A lone tyrosine, carried on a strand, was the only aromatic residue in the site addressed on the target, a DUF2849 domain-containing protein from Alphaproteobacteria. The site also included loops bearing leucine, valine and glycine, and a helix presenting charged side chains.

Target sequence: MKTITANRLVDGDVVWLGHNGEWVEFVEAAWILNTDEDMTSALDFAKAGEDKQYVLGTYAIDLELKDGHLQPKSLKERIRAQGPTTRLDLGKQAERHLRSA

Starting binder, a 122-residue nanobody (VHH): EVQLVESGGGLVQPGGSLTLSCAASGSISSILMLAWYRQAPGKKRELVAGITSSGKLYYMDSVKGRFTISRDNAKNSVYLQMNSLRAEDTAVYYCAAFLFLPGEDYFLSVYWGQGTLVTVSS

A model of the two together, with the target as the first chain:
């Protein structure tokens, strides 16, 4: 399983490519790329996002399901997605408590 | 570990000029982009200007023609020349580095400086 990640230029925040070419702020909403056709479409959206100066540094990452939850396979990508494991008051993991509005 | 050190902020009159400087140091393999962001009271942090390792430039619309970003690759440093300053340019200015760390698979990290205050006031 794969998805595309980048940084949003306007504020520097971490984002992932969602369905229909939208950029989402939480990895749980990312578009899961299962086919070569999915990957081709995703790379086109990523290029468009860079050309429009919306995002910087688009690249693919591996995802996994752990205990029914979608997360990045690598520790470093999990830290991008959640925040440092030693500081639960930092990063997107802290922001999730505020996302229900 | 990467550190960013900003300097050059201060008080200036409208129409004046300032130059901000930022040096990146530490264990880095390459820098993709160096940028300046700013945050005014009660506003979200926003990109002011950025320059990539390939020399591609980014500017917010309100600073085009007044601000110039440049870099010194040998020193891993970035500069922001700010001319024709206005009261609305008053903010804390943050240096940001988008980079890769040594010895890892490619993944993009962002590091932030502690900020330098620019006040534009008569």

Every effect reported here rested on a model's assessment of a predicted interface, so structures and outcomes alike were computed, not measured. Numbering ran sequentially along each chain and followed no antibody scheme. Each variant was made from, and compared with, the best design so far, termed the incumbent.

In the starting model, the binder's framework residues Tyr37 and Leu47 hydrogen-bonded to the target backbone at Leu9 and Val10, respectively. CDR1 lay against target Leu9 and Leu56, CDR2 met Leu9 and Gln53, and CDR3 stretched from Asn7 past Tyr59 to the helix.

## Variant 1: Leu32→Val

The CDR1 edit Leu32→Val weakened predicted binding. Leu32 had rested against target Leu56, whereas the variant could not be placed reliably on the target. Valine is shorter and branches closer to the backbone, so it may have fallen short of that hydrophobic partner.

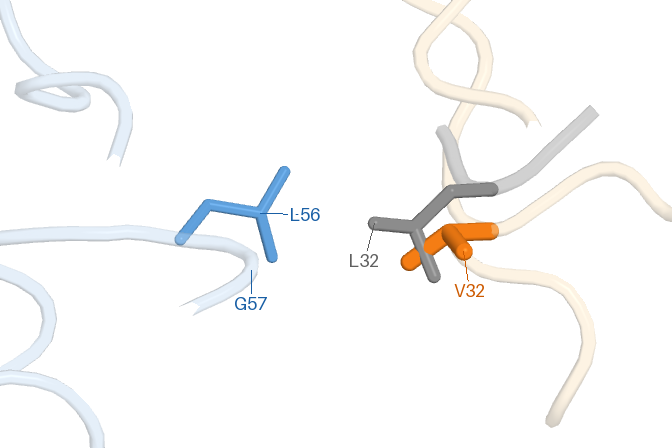
Leu32→Val beside target Leu56 and Gly57, with the old side chain in gray, the new one in orange and target residues in blue. Throughout, dashed lines are the polar contacts of just the one model drawn; the text follows the consensus of the predictions, so the two can differ.

## Variant 2: Glu104→Trp

With Glu104→Trp in CDR3, the nanobody was predicted to bind worse. The glutamate had lain against target Lys76 and formed a salt bridge with it. No dependable pose emerged for the variant, but exchanging a complementary charge for a bulky neutral ring was a plausible cause.

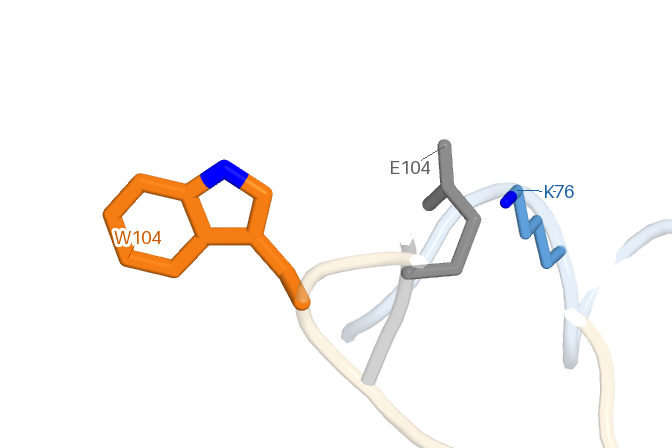
Glu104→Trp shown with target Lys76.

## Variant 3: Val110→Trp

Predicted binding was much weaker after the CDR3 edit Val110→Trp. Valine had only grazed target Asn7, and the variant's position on the target was uncertain. A residue that makes little contact can still have little room around it, and the indole may have crowded the interface.

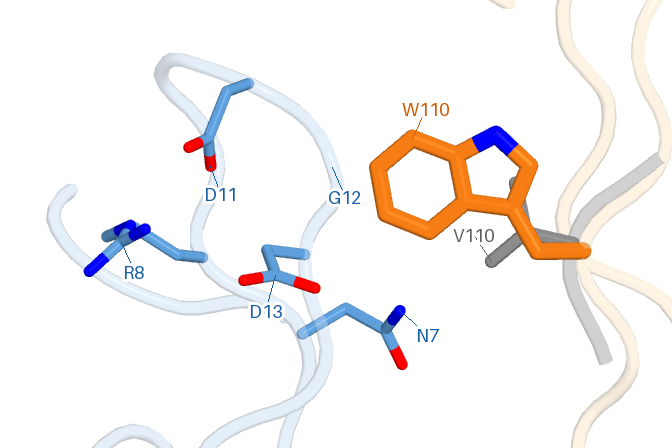
Val110→Trp, with the variant laid onto the earlier design's pose, near target Asn7, Arg8, Asp11, Gly12 and Asp13.

## Variant 4: Tyr58→Leu

The CDR2 edit Tyr58→Leu strengthened predicted binding, and this variant became the incumbent. Tyrosine had touched target Leu9 and Gln53, while leucine kept only Leu9. Elsewhere, binder Trp112 gained contact with target Gly12, and binder Leu47 lost contact with Leu9. A smaller aliphatic side chain may have let the nanobody settle differently against this loop, although the contacts alone did not explain the gain.

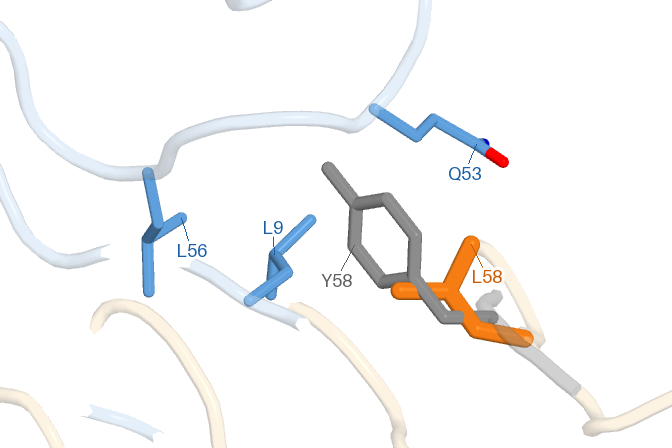
Tyr58→Leu shown with target Leu9, Gln53 and Leu56.

## Variant 5: Leu108→Phe

The variant carrying Leu108→Phe in CDR3 was predicted to bind worse. Leu108 had sat against target Asn7, Gly57 and Tyr59, with its backbone hydrogen-bonded to Tyr59 and Arg80. Phenylalanine retained all of this and added target Leu56. Binder Val110 also gained contact with Asn7, but binder Tyr106 came away from Tyr59. The ring may have disturbed neighboring parts of CDR3, offsetting its own broader contact.

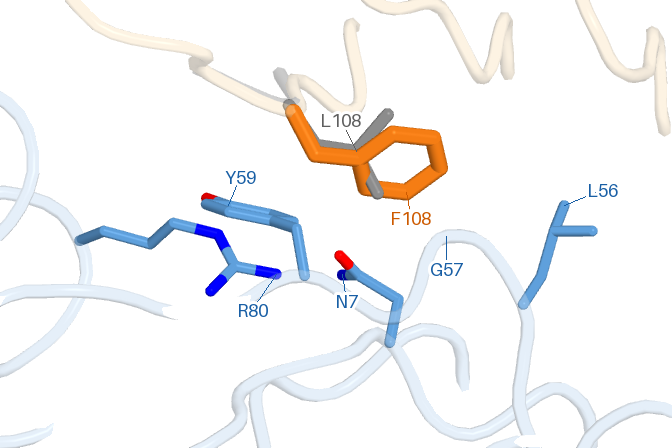
Leu108→Phe among target Asn7, Leu56, Gly57, Tyr59 and Arg80.

## Variant 6: Leu58→Ile

Leu58→Ile in CDR2 left predicted binding about the same and was not carried forward. The side chain's contact moved from target Leu9 to Gln53. The isomers apparently made a roughly even trade, suggesting that this position did not demand one exact aliphatic shape.

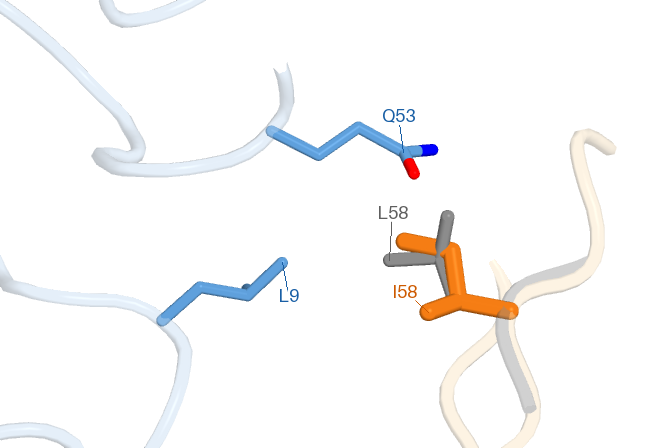
Leu58→Ile shown with target Leu9 and Gln53.

## Variant 7: Leu101→Tyr

After the CDR3 edit Leu101→Tyr, predicted binding was essentially unchanged, and the incumbent stood. Neither residue made a consistent contact with the target, which probably explained the tolerance. Binder Phe107 lost contact with target Glu77, and binder Leu108 with target Gly57, at no evident cost.

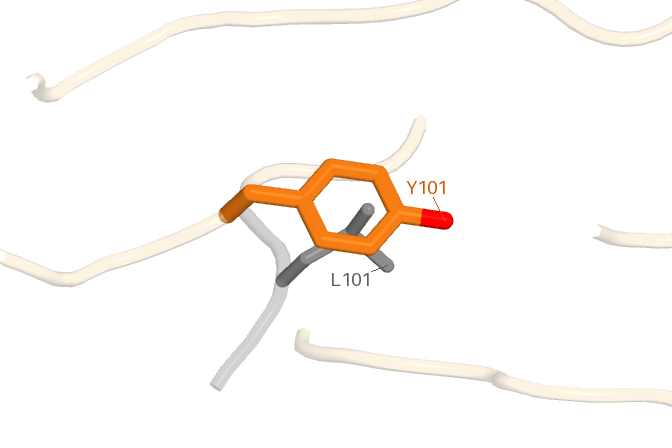
Leu101→Tyr, with no target residue near enough to be drawn.

## Variant 8: Leu108→Gly

Leu108→Gly gave weaker predicted binding. The edit removed the CDR3 side chain that had lain against target Asn7, Gly57 and Tyr59, and the model found no trustworthy arrangement of the complex. Glycine could in principle have kept the backbone hydrogen bonds to target Tyr59 and Arg80, but lost packing and added flexibility may have left that backbone poorly positioned.

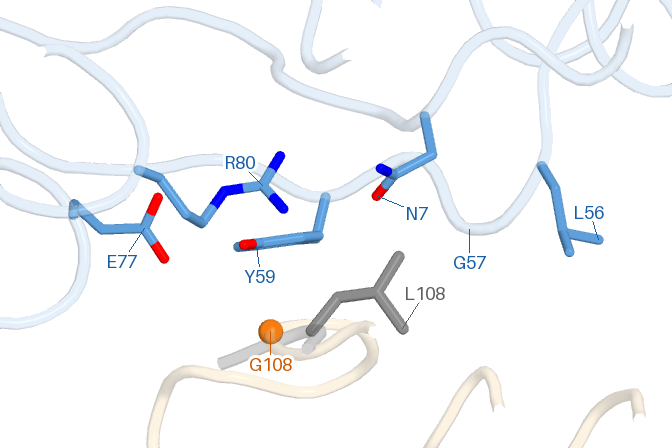
Leu108→Gly among target Asn7, Leu56, Gly57, Tyr59, Glu77 and Arg80.

## Variant 9: Leu32→Gln

With Leu32→Gln in CDR1, the design was predicted to bind much worse. In this incumbent Leu32 only brushed target Gly57, and the variant had no reliable pose, so the contacts did not account for the size of the loss. Taken with the valine result, it suggested that both the shape and the nonpolar character of leucine mattered, whether beside target Leu56 or in supporting the binder's own loops.

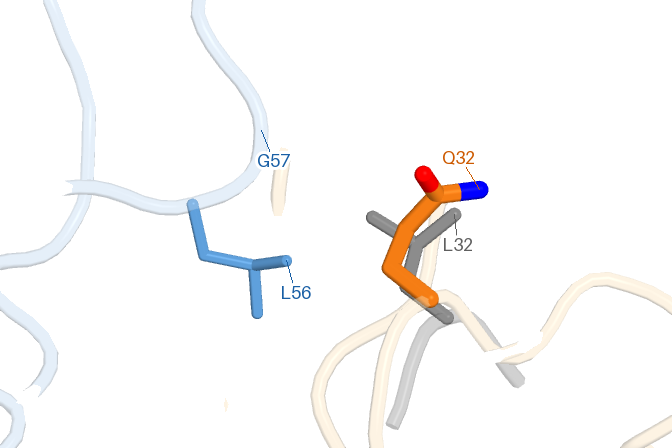
Leu32→Gln shown with target Leu56 and Gly57.

## Variant 10: Phe98→Ile

Phe98→Ile, near the start of CDR3, made predicted binding much weaker. The phenyl ring had spanned target Asn7, Gly12 and Leu56, linking separate stretches of the target chain. The variant could not be docked with confidence. Isoleucine probably lacked the reach and flat face needed to cover this surface, where glycine leaves the backbone accessible.

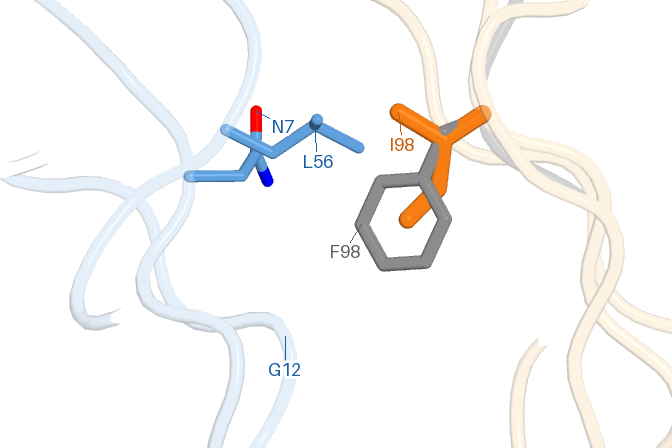
Phe98→Ile shown with target Asn7, Gly12 and Leu56.

## Variant 11: Phe100→Met

The variant carrying Phe100→Met in CDR3 was predicted to bind better and replaced the incumbent. Phenylalanine had made no lasting contact with the target, whereas methionine lay against Gly57 and Tyr59. Binder Leu108 also reached target Ala6, while binder Trp112 lost its contact with target Gly12. The flexible, unbranched side chain seemed able to follow a surface that the rigid ring could not.

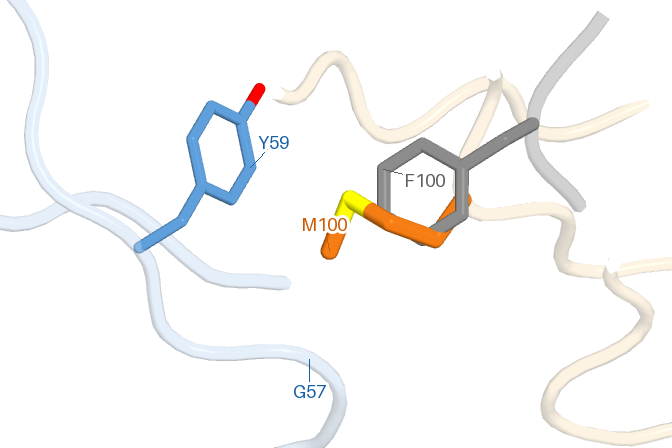
Phe100→Met beside target Gly57 and Tyr59.

## Variant 12: Leu108→Gln

Predicted binding was much weaker with Leu108→Gln. Leucine had contacted target Ala6, Asn7 and Tyr59, but glutamine merely skimmed Arg80, and the backbone hydrogen bonds to Tyr59 and Arg80 disappeared. Binder Leu58 also parted from target Leu9, so the disturbance extended beyond CDR3. Burying an amide without suitable partners is costly, which may have driven the rearrangement.

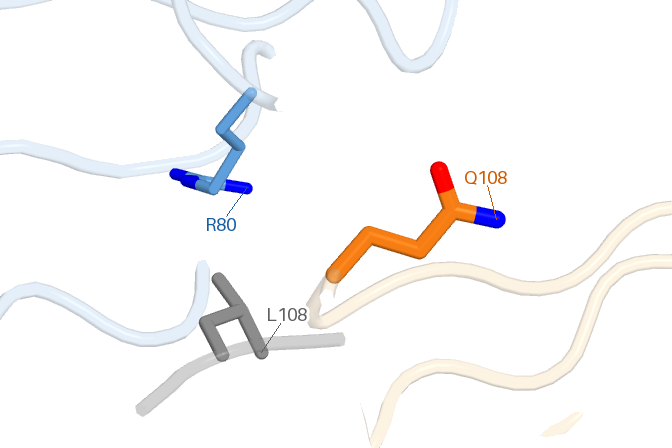
Leu108→Gln near target Arg80, with the old binder laid onto the new pose.

## Variant 13: Tyr106→Pro

The CDR3 edit Tyr106→Pro gave stronger predicted binding and was carried forward. Proline rested on target Tyr59, as the tyrosine had, and the only other change was that binder Leu108 no longer touched target Ala6. The contacts therefore offered no explanation. Proline restricts backbone rotation and may have steadied the loop just ahead of binder Phe107 and Leu108.

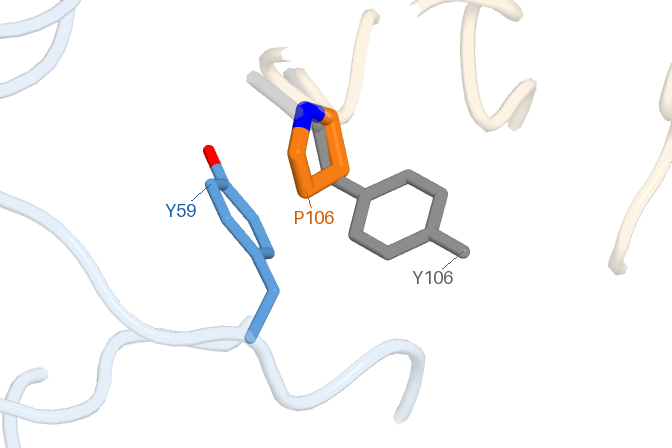
Tyr106→Pro beside target Tyr59.

## Variant 14: Phe98→Ile

Phe98→Ile, now made in a design containing Met100 and Pro106, again left predicted binding much weaker. Isoleucine kept contact with target Leu56 but lost Asn7 and Gly12, and the backbone of binder Leu108 lost its hydrogen bond to target Arg80. This supported the inference that the ring bridged the site and helped to hold the rest of CDR3 in register.

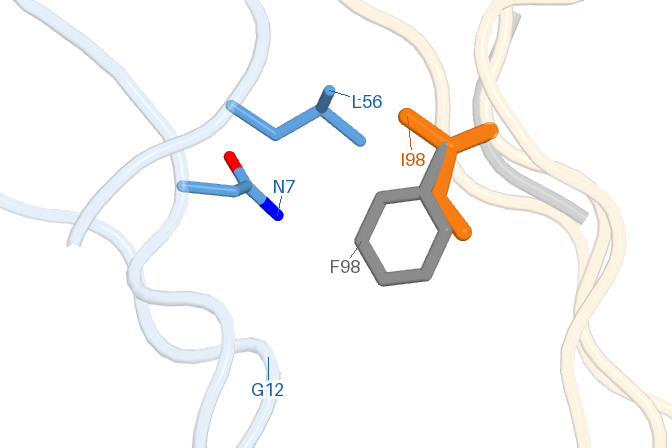
Phe98→Ile among target Asn7, Gly12 and Leu56.

## Variant 15: Ser109→Lys

With Ser109→Lys in CDR3, the nanobody was predicted to bind about as well as before, and serine was retained. Neither side chain engaged the target consistently. Although adjacent to binder Leu108, the position accepted added length and a positive charge, perhaps because it faced solvent.

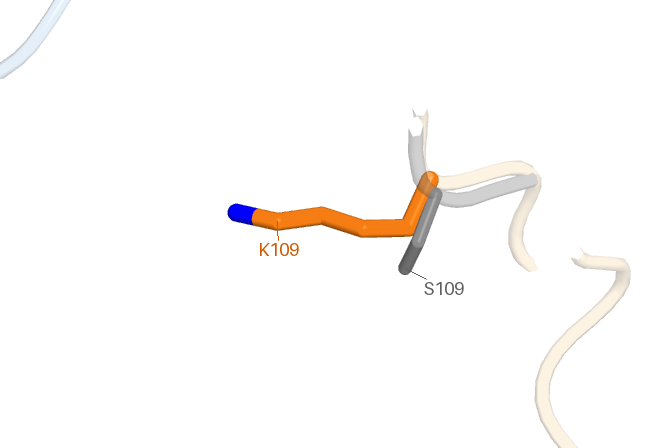
Ser109→Lys, with no target residue close enough to appear.

## Variant 16: Phe107→Tyr

Phe107→Tyr in CDR3 made no appreciable difference to predicted binding and was not adopted. Both rings lay against Lys76, Glu77 and Arg80 on the target helix. Such charged residues have aliphatic stems that can support an aromatic ring, and the added hydroxyl appeared neither to help nor to interfere.

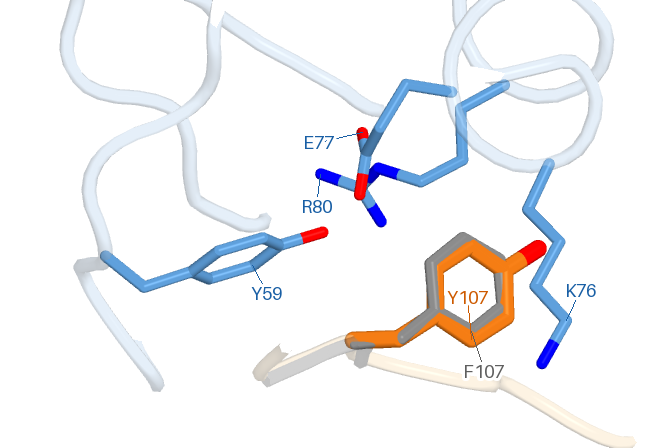
Phe107→Tyr shown with target Tyr59, Lys76, Glu77 and Arg80.

## Variant 17: Leu58→Ile

When Leu58→Ile was applied to the current incumbent, predicted binding was again little changed, and leucine stayed. As before, the CDR2 side chain exchanged target Leu9 for Gln53. The intervening CDR3 edits had apparently not altered the tolerance of this position.

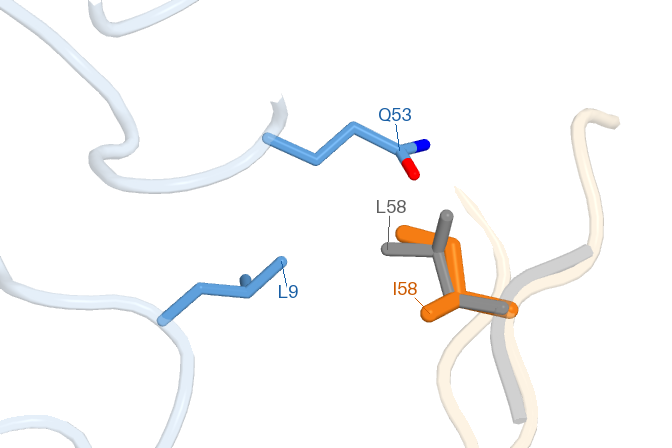
Leu58→Ile beside target Leu9 and Gln53.

## Variant 18: Leu108→Ser

The Leu108→Ser variant was predicted to bind much worse. Serine still touched target Gly57 and Tyr59 and formed a hydrogen bond to the Gly57 backbone, but its own backbone no longer bonded to Tyr59 or Arg80. Binder Leu32, Phe98 and Met100 lost contact with target Leu56, Gly12 and Gly57, respectively, while binder Val110 gained Asn7. The new polar bond seemed a poor substitute for a hydrophobic side chain that seated CDR3.

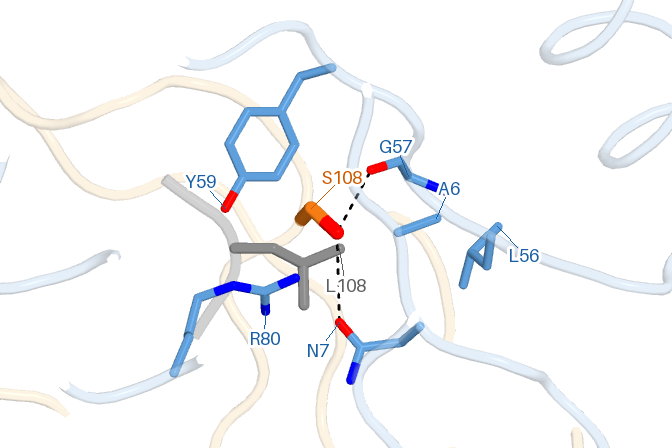
Leu108→Ser among target Ala6, Asn7, Leu56, Gly57, Tyr59 and Arg80.

## Variant 19: Phe107→Trp

Predicted binding was weaker after the CDR3 edit Phe107→Trp. Phenylalanine had contacted target Lys76, Glu77 and Arg80, whereas tryptophan reached only Lys76. Since tyrosine had been tolerated, the helix surface probably accommodated a single ring better than the wider indole.

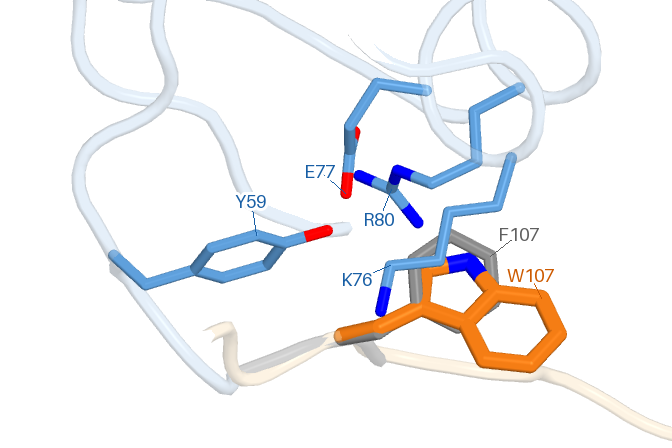
Phe107→Trp shown with target Tyr59, Lys76, Glu77 and Arg80.

## Final design and target preferences

The best design overall was variant 13, which carried Tyr58→Leu + Phe100→Met + Tyr106→Pro. It was predicted to bind much better than the starting nanobody, although its interface was modelled with only moderate confidence.

Final sequence: EVQLVESGGGLVQPGGSLTLSCAASGSISSILMLAWYRQAPGKKRELVAGITSSGKLLYMDSVKGRFTISRDNAKNSVYLQMNSLRAEDTAVYYCAAFLMLPGEDPFLSVYWGQGTLVTVSS

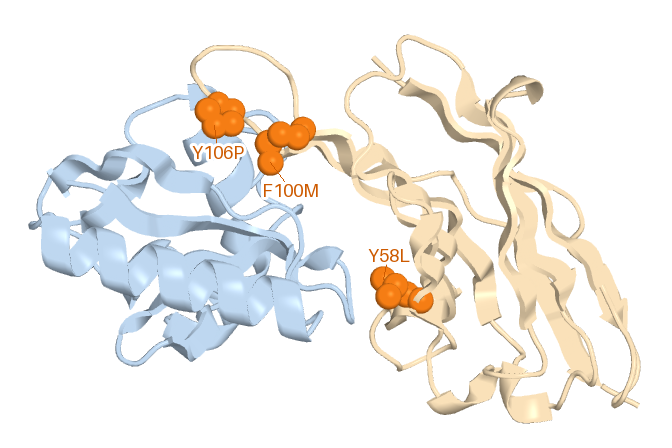
The whole final complex, with the target in pale blue, the binder in pale orange and the side chains that differ from the start as orange spheres.

The predictions favored a largely hydrophobic binding surface held in register by backbone hydrogen bonds. In the final model, binder Tyr37, Leu47 and Arg45 bonded to the target backbone at Leu9, Val10 and Asp11, respectively, and binder Met33 covered target Leu9 and Leu56. Binder Lys44 lay near the like-charged target Arg8. None of these binder positions was edited, so their contributions remained untested.

Among the edited positions, the predictions favored keeping phenylalanine at 98 across target Asn7, Gly12 and Leu56, leucine at 32 beside Leu56, and leucine at 108 against Gly57 and Tyr59, with its backbone bonded to Tyr59 and Arg80. Around target Tyr59 they preferred flexible methionine at binder position 100 and compact proline at 106 to the original aromatics. Position 107 suited phenylalanine or tyrosine against the helix, position 58 suited leucine or isoleucine, and positions 101 and 109 tolerated the edits tried.

The predictions disfavored polar residues at binder positions 32 and 108, valine at 32, glycine or phenylalanine at 108, and isoleucine in place of the ring at 98. They also disfavored tryptophan at 104, 107 and 110, even though Glu104 and Val110 were not among the final contacts. Overall, predicted binding to this target benefited from nonpolar side chains of fitting size and shape, and not from added bulk.